# Fitting a helical minibinder to a COQ10 START domain

A binder for this site has to cover aromatic and aliphatic side chains, spread over strands, helices and loops, while accommodating the charged residues among them. Burying nonpolar surface pays, but burying a charge without a partner costs. The target was a coenzyme Q-binding protein COQ10 START domain-containing protein from an Armatimonadota bacterium, and the binder was a three-helix design of 65 residues.

Target sequence: MPKVESSIIIKGDIDKVFECARDIERFPEYMPDVKEVTVLERDGDRVVSEWTAYIPDFKMTVKWVEEDIWNKDAYTCEFKLIKGDYAAYSGKWTFSKVEDGTKFDSVVEYEYEVPLIGSLIKGLVQRKVQENVDQILIGVKRRVEESS

Starting binder: ENKVFSMFTIFMVIKALARLIKKIKKSGGDGAEEYMEIAKQLIEAFENGDRESLEELIKKVKKLQ

Folding the sequences together gives this model.
């Protein structure tokens, strides 16, 4: 199962960073092709959310559902896709205090259901997934550092 | 500009390429060349983060039914 990792240092208090990352309904601010994130269930530390992408040329809306398990004491979030047509992913965010602020780490594993894609484009796909994962961390960083 | 794609868009590209590969394998002539050219353009747009071209190419693949 392919895996990507990302890490960034954010100039901000760990509790502020954690709460900004947890505010997932603002995720469309980071990803232009994500139109909306809607919380479907919030049961303590468990959050189920629906993600909506709008493809202008198709005039189509596509939806998928993610489950997040937050742990404030450990400063972590474990997340996974629980409903979607094209692929699966899961991962973990970890936040830790460092001298210059907060370290935000992400590990994401993914697989896709389409069996005809061989190793020819595996590297390109992994690079694009890496860019996606990096952009999420950059987005949270910007929001924290600009909101002070 | 921001050339980063969501996981959804990435997986849509994968699905479109798989469809093209399947059509190339089934094709016995003129159709194969067209599908190969579309696949090349799709890979190039994907690699370059060219969202506009990517969307047009995915739309074209869908119409190839």
């Amino acid at each position: 199962m392919p895996k990507v990792e990302s890490s960034i240092i954010i100039k901000g208090d760990i509790d502020k960073v954690f709460e900004c990352a947890r505010d997932i309904e603002r995720f469309p601010e980071y990803m232009p092709d994500v139109k909306e994130v809607t919380v479907l269930e919030r049961d303590g530390d468990r959050v189920v959310s629906e993600w909506t992408a709008y493809i202008p040329d198709f005039k189509m809306t596509v939806k998928w559902v993610e489950e997040d398990i937050w742990n404030k004491d450990a400063y972590t979030c474990e997340f996974k896709l629980i409903k979607g047509d094209y692929a699966a992913y899961s991962g973990k965010w970890t936040f830790s205090k460092v001298e210059d602020g907060t370290k935000f780490d992400s590990v994401v594993e993914y697989e896709y259901e389409v069996p005809l894609i061989g190793s020819l484009i595996k590297g390109l796909v992994q690079r694009k997934v890496q860019e996606n994962v990096d952009q999420i961390l950059i987005g949270v960083k910007r929001r924290v550092e600009e909101s002070s | 500009e921001n050339k980063v794609f969501s996981m959804f868009t990435i997986f849509m590209v994968i699905k479109a390429l798989a469809r093209l590969i399947k059509k190339i394998k089934k094709s016995g002539g003129d159709g194969a060349e067209e599908y190969m050219e579309i696949a090349k353009q799709l890979i190039e747009a994907f690699e370059n983060g060219d969202r506009e071209s990517l969307e047009e190419l995915i739309k074209k693949v869908k119409k190839l039914q």

All structures and binding outcomes here are computational predictions, and none comes from an assay. Each mutant carried one replacement in the binder and was compared with the reference, the best design up to that point.

## Lysine in place of Ala18

Lysine in place of Ala18, in helix 1, was predicted to weaken binding. The alanine had rested against the target's Val114, whereas the mutant could not be placed on the target with confidence. A long, charged side chain probably suited this nonpolar spot poorly, and alanine stayed.

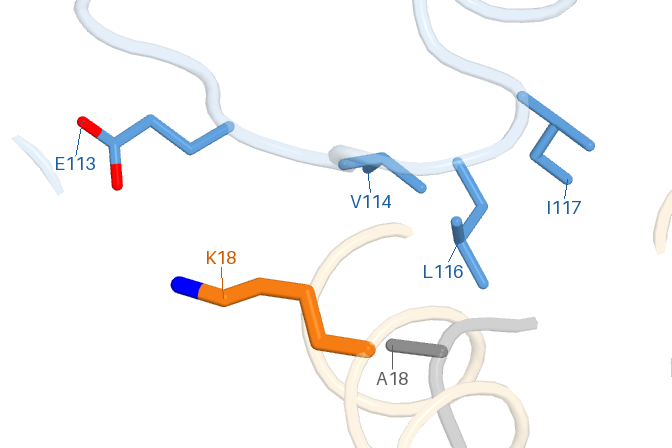
Lysine in place of binder Ala18 near target Val114, Leu116 and Ile117, with the old side chain gray, the new one orange and target residues blue. Here and below, any dashes link polar atoms that lie close in one sampled model; the description keeps to bonds found in a majority of the models.

## Alanine in place of Ile14

With alanine in place of Ile14, one turn earlier, predicted binding was about the same. Isoleucine had reached the target's Tyr112 and Val125, and alanine kept only Tyr112. New contacts from the binder's Asn2 may have offset the loss. The reference was unchanged.

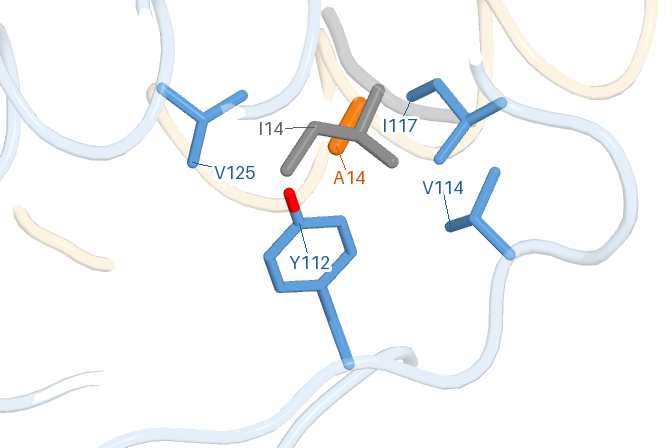
Alanine in place of binder Ile14, with target Tyr112 and Val125.

## Glycine in place of Glu55

Glycine in place of Glu55, in helix 3, was predicted to strengthen binding. The glutamate had sat close to the target's Asp57, while glycine only grazed the target's Ile55 and Phe58. Relief of repulsion between carboxylates was the likely benefit, although the binder's Glu52 now approached Asp57. This mutant became the reference.

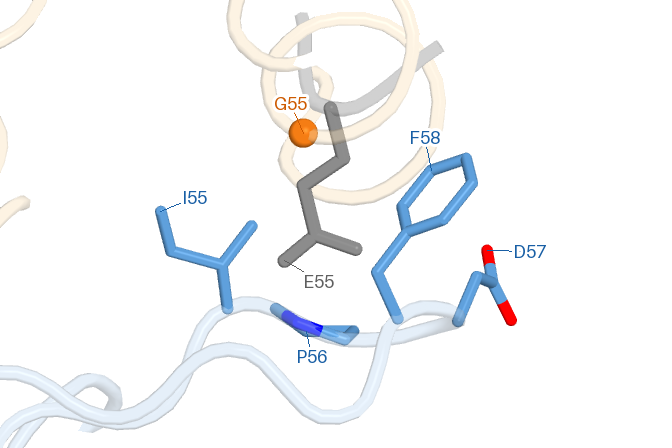
Glycine in place of binder Glu55, with target Ile55, Asp57 and Phe58.

## Lysine in place of Thr9

Predicted binding weakened with lysine in place of Thr9, in helix 1. Threonine had hydrogen-bonded to the target's Asp33, and lysine made a salt bridge there and touched the target's Phe58. However, the binder's Arg51 lost its own salt bridge to Asp33, and its Ser6 lost a backbone hydrogen bond to the same residue. Lysine may simply have displaced existing partners, and threonine was retained.

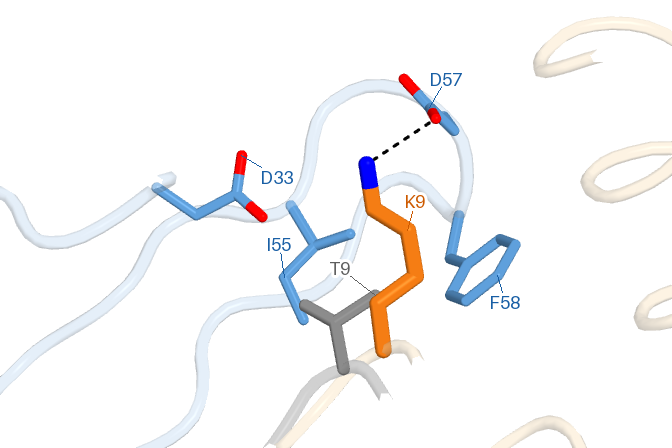
Lysine in place of binder Thr9, with target Asp33 and Phe58.

## Serine in place of Ile21

Serine in place of Ile21, farther along helix 1, was predicted to strengthen binding. Isoleucine had leaned on the target's Ile117, while serine lay against the target's Pro115 and hydrogen-bonded to its backbone. A small hydroxyl side chain plausibly suited the loop's exposed backbone. The binder's Phe11 and Met12 also gained contacts, suggesting that the helix had settled differently. This mutant became the reference.

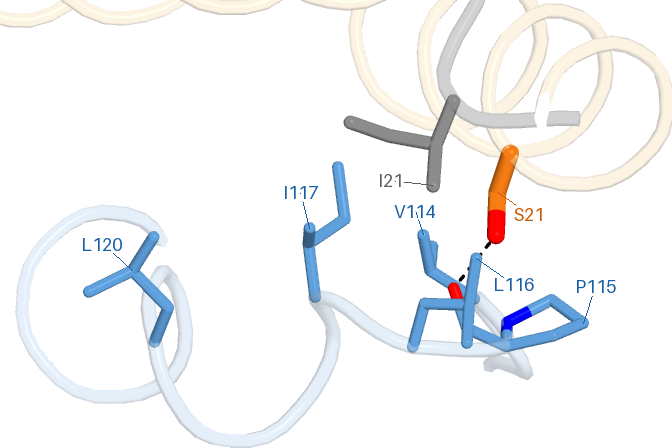
Serine in place of binder Ile21, with target Pro115 and Ile117.

## Tyrosine in place of Phe8

Tyrosine in place of Phe8, in helix 1, left predicted binding essentially unchanged. Phenylalanine had nestled among the target's Ala53, Ile55, Val62 and Trp64. Tyrosine gave up the first two, reached the target's Tyr86 and hydrogen-bonded to Trp64. The trade appeared even, and phenylalanine stayed.

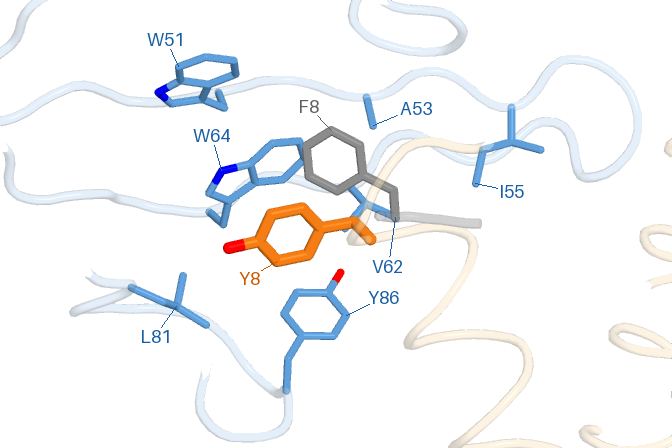
Tyrosine in place of binder Phe8, with target Ala53, Ile55, Val62, Trp64 and Tyr86.

## Phenylalanine in place of Lys15

Phenylalanine in place of Lys15, in helix 1, made little difference to predicted binding. Both side chains lay against the target's Tyr86, but in the mutant the binder's Phe11 lost touch with that ring. One aromatic contact may have substituted for another. The replacement was not kept.

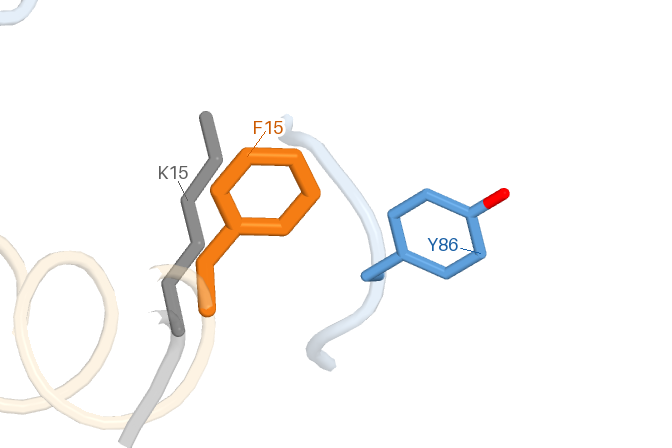
Phenylalanine in place of binder Lys15, with target Tyr86.

## Phenylalanine in place of Leu54

In helix 3, phenylalanine in place of Leu54 was predicted to weaken binding. Leucine and phenylalanine both met the target's Phe58, so the contacts did not explain the result. Leucine remained.

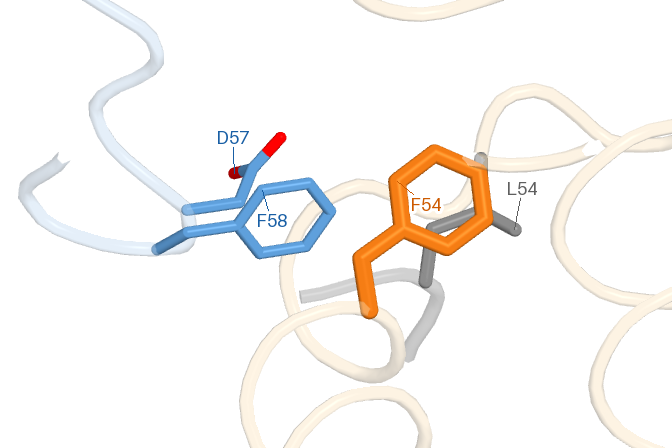
Phenylalanine in place of binder Leu54, with target Asp57 and Phe58.

## Asparagine in place of Gly49

Predicted binding strengthened with asparagine in place of Gly49, in the loop after helix 2. Glycine had hardly reached the target's Lys128, whereas asparagine hydrogen-bonded to it. That bond apparently outweighed the loss of the salt bridge between the binder's Arg51 and the target's Asp33. This mutant became the reference.

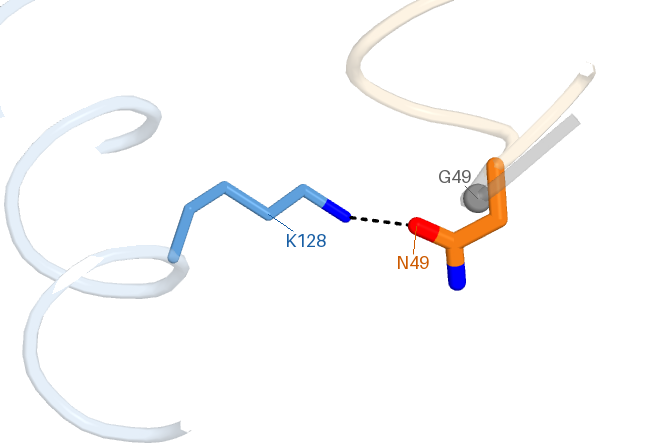
Asparagine in place of binder Gly49, with target Lys128.

## Methionine in place of Lys25

Methionine in place of Lys25, near the end of helix 1, was predicted to bind about as well as the reference. Lysine had touched the target's Leu116, and methionine added the adjacent Pro115. Lysine's aliphatic stem may already have supplied the useful contact, and it stayed.

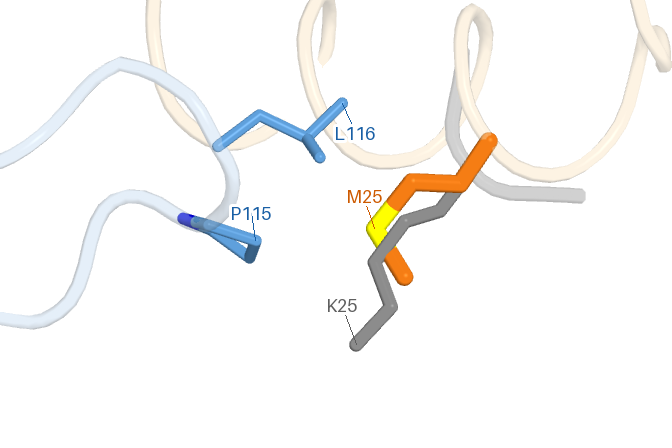
Methionine in place of binder Lys25, with target Pro115 and Leu116.

## Lysine in place of Glu52

Lysine in place of Glu52, in helix 3, had no clear effect on predicted binding. Glu52 had moved away from the target's Asp57 when Ser21 came in, and neither it nor lysine now held a lasting contact. The reversed charge presumably had nothing to act on, and the reference stood.

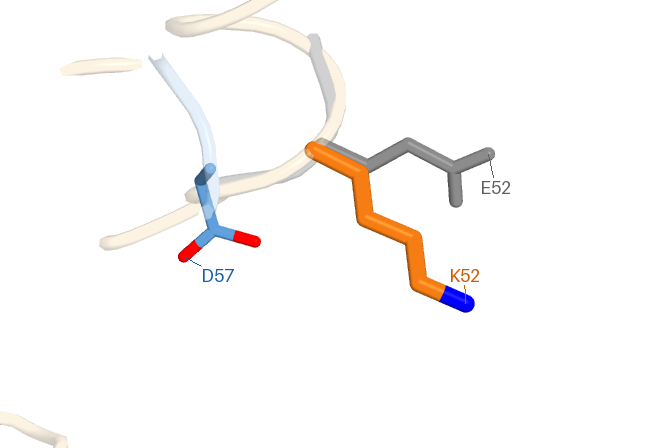
Lysine in place of binder Glu52, with target Asp57.

## Phenylalanine in place of Ser21

Phenylalanine in place of Ser21 was predicted to weaken binding greatly. The ring touched the target's Ile117 but lost serine's contact and hydrogen bond with Pro115. Farther off, the binder's Met7 left the target's Trp64, and its Lys15 lost a salt bridge to the target's Asp85. Like the original isoleucine, phenylalanine could not bond to the loop backbone, and its greater bulk may have shifted the helix. Serine stayed.

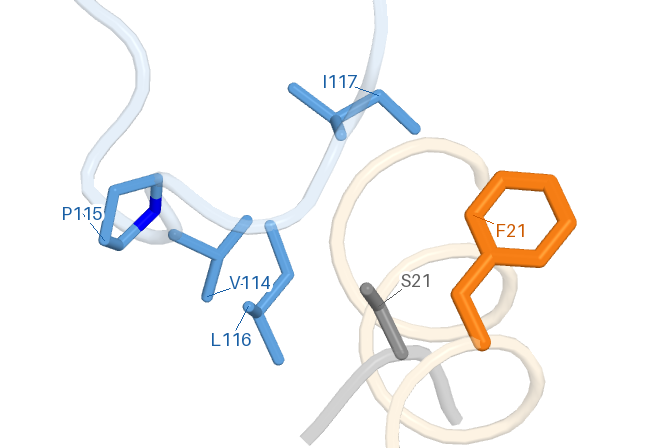
Phenylalanine in place of binder Ser21, with target Pro115 and Ile117.

## Glutamate in place of Gly55

Glutamate in place of Gly55, restoring the starting residue, was predicted to weaken binding. Glycine had only brushed the target's Asp57 and Phe58. Glutamate pressed against both and brought negative charge back beside Asp57. Changes in both directions thus pointed to repulsion here, and glycine was kept.

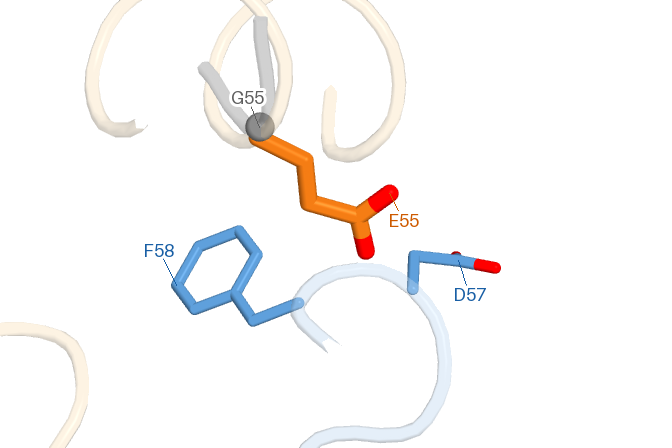
Glutamate in place of binder Gly55, with target Asp57 and Phe58.

## Leucine in place of Phe11

With leucine in place of Phe11, in helix 1, binding was predicted to weaken. The ring had contacted the target's Trp64, Tyr86 and Tyr89, while leucine reached only Tyr86. The binder's Met7 also lost Trp64. Leucine was probably too small to span this aromatic cluster, and phenylalanine remained.

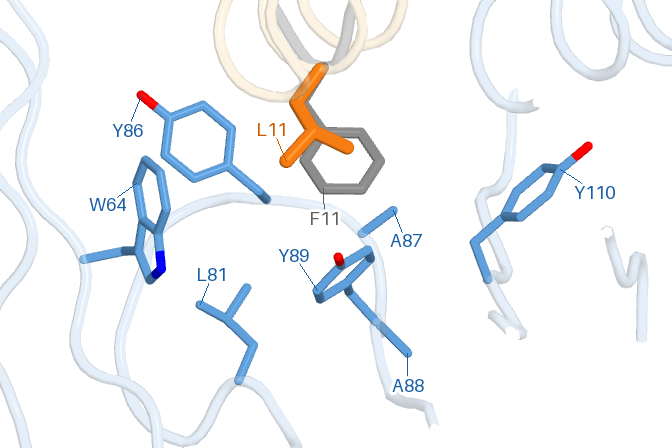
Leucine in place of binder Phe11, with target Trp64, Tyr86 and Tyr89.

## Histidine in place of Glu47

Predicted binding held steady with histidine in place of Glu47, in helix 2. Histidine lost the salt bridge to the target's Arg127 but preserved the contact with Leu124 and the backbone hydrogen bond to Lys128. The ion pair seemed to contribute little, as is common near solvent. The reference was unchanged.

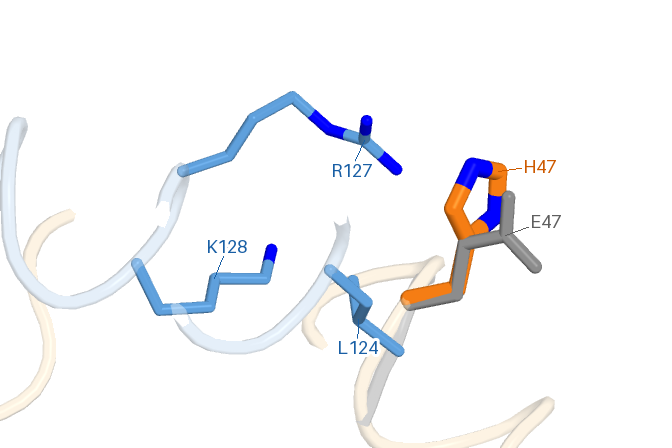
Histidine in place of binder Glu47, with target Leu124, Arg127 and Lys128.

## Isoleucine in place of Lys25

Isoleucine in place of Lys25 left predicted binding much as it was. Like methionine, it added the target's Pro115 to lysine's contact with Leu116, suggesting again that extra nonpolar contact here earned little. Lysine was retained.

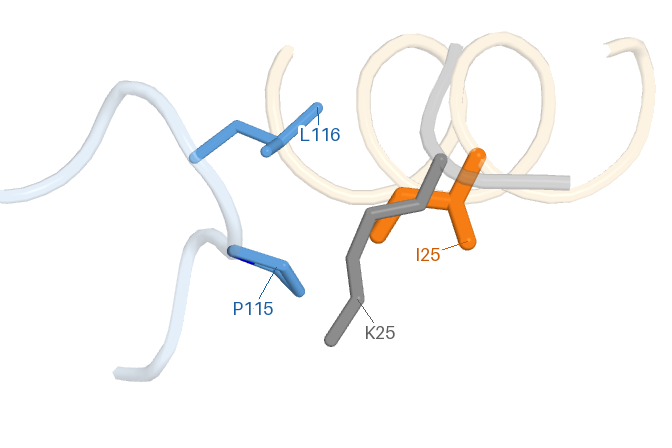
Isoleucine in place of binder Lys25, with target Pro115 and Leu116.

## What the predictions favor on this target

The best design carried serine in place of Ile21, asparagine in place of Gly49 and glycine in place of Glu55. It was predicted to bind far more strongly than the starting design, with a confidently modelled interface.

Final binder: ENKVFSMFTIFMVIKALARLSKKIKKSGGDGAEEYMEIAKQLIEAFENNDRESLGELIKKVKKLQ

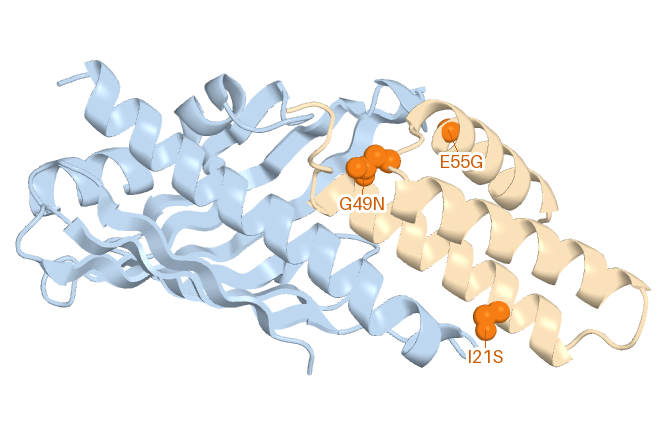
The final complex, with the target pale blue, the binder pale orange and the side chains that differ from the start as orange spheres.

Helix 1 carried much of the interface. The predictions favored a large aromatic at binder position 11 against the target's Trp64, Tyr86 and Tyr89, and accepted phenylalanine or tyrosine at position 8. The binder's Met7, Ile10, Leu17 and Phe46 covered nonpolar surface along the target's long helix, though none was varied.

Around that core, the predictions favored modest side chains: threonine at binder position 9 by the target's Asp33, alanine at 18 by Val114, serine at 21 for the Pro115 backbone, asparagine at 49 for Lys128, and glycine at 55 beside Asp57. Binder positions 14, 15, 25, 47 and 52 tolerated the replacements tried.

The predictions argued against lysine at binder position 9 or 18, leucine at 11, phenylalanine at 54, negative charge at 55 and, most strongly, a bulky ring at 21.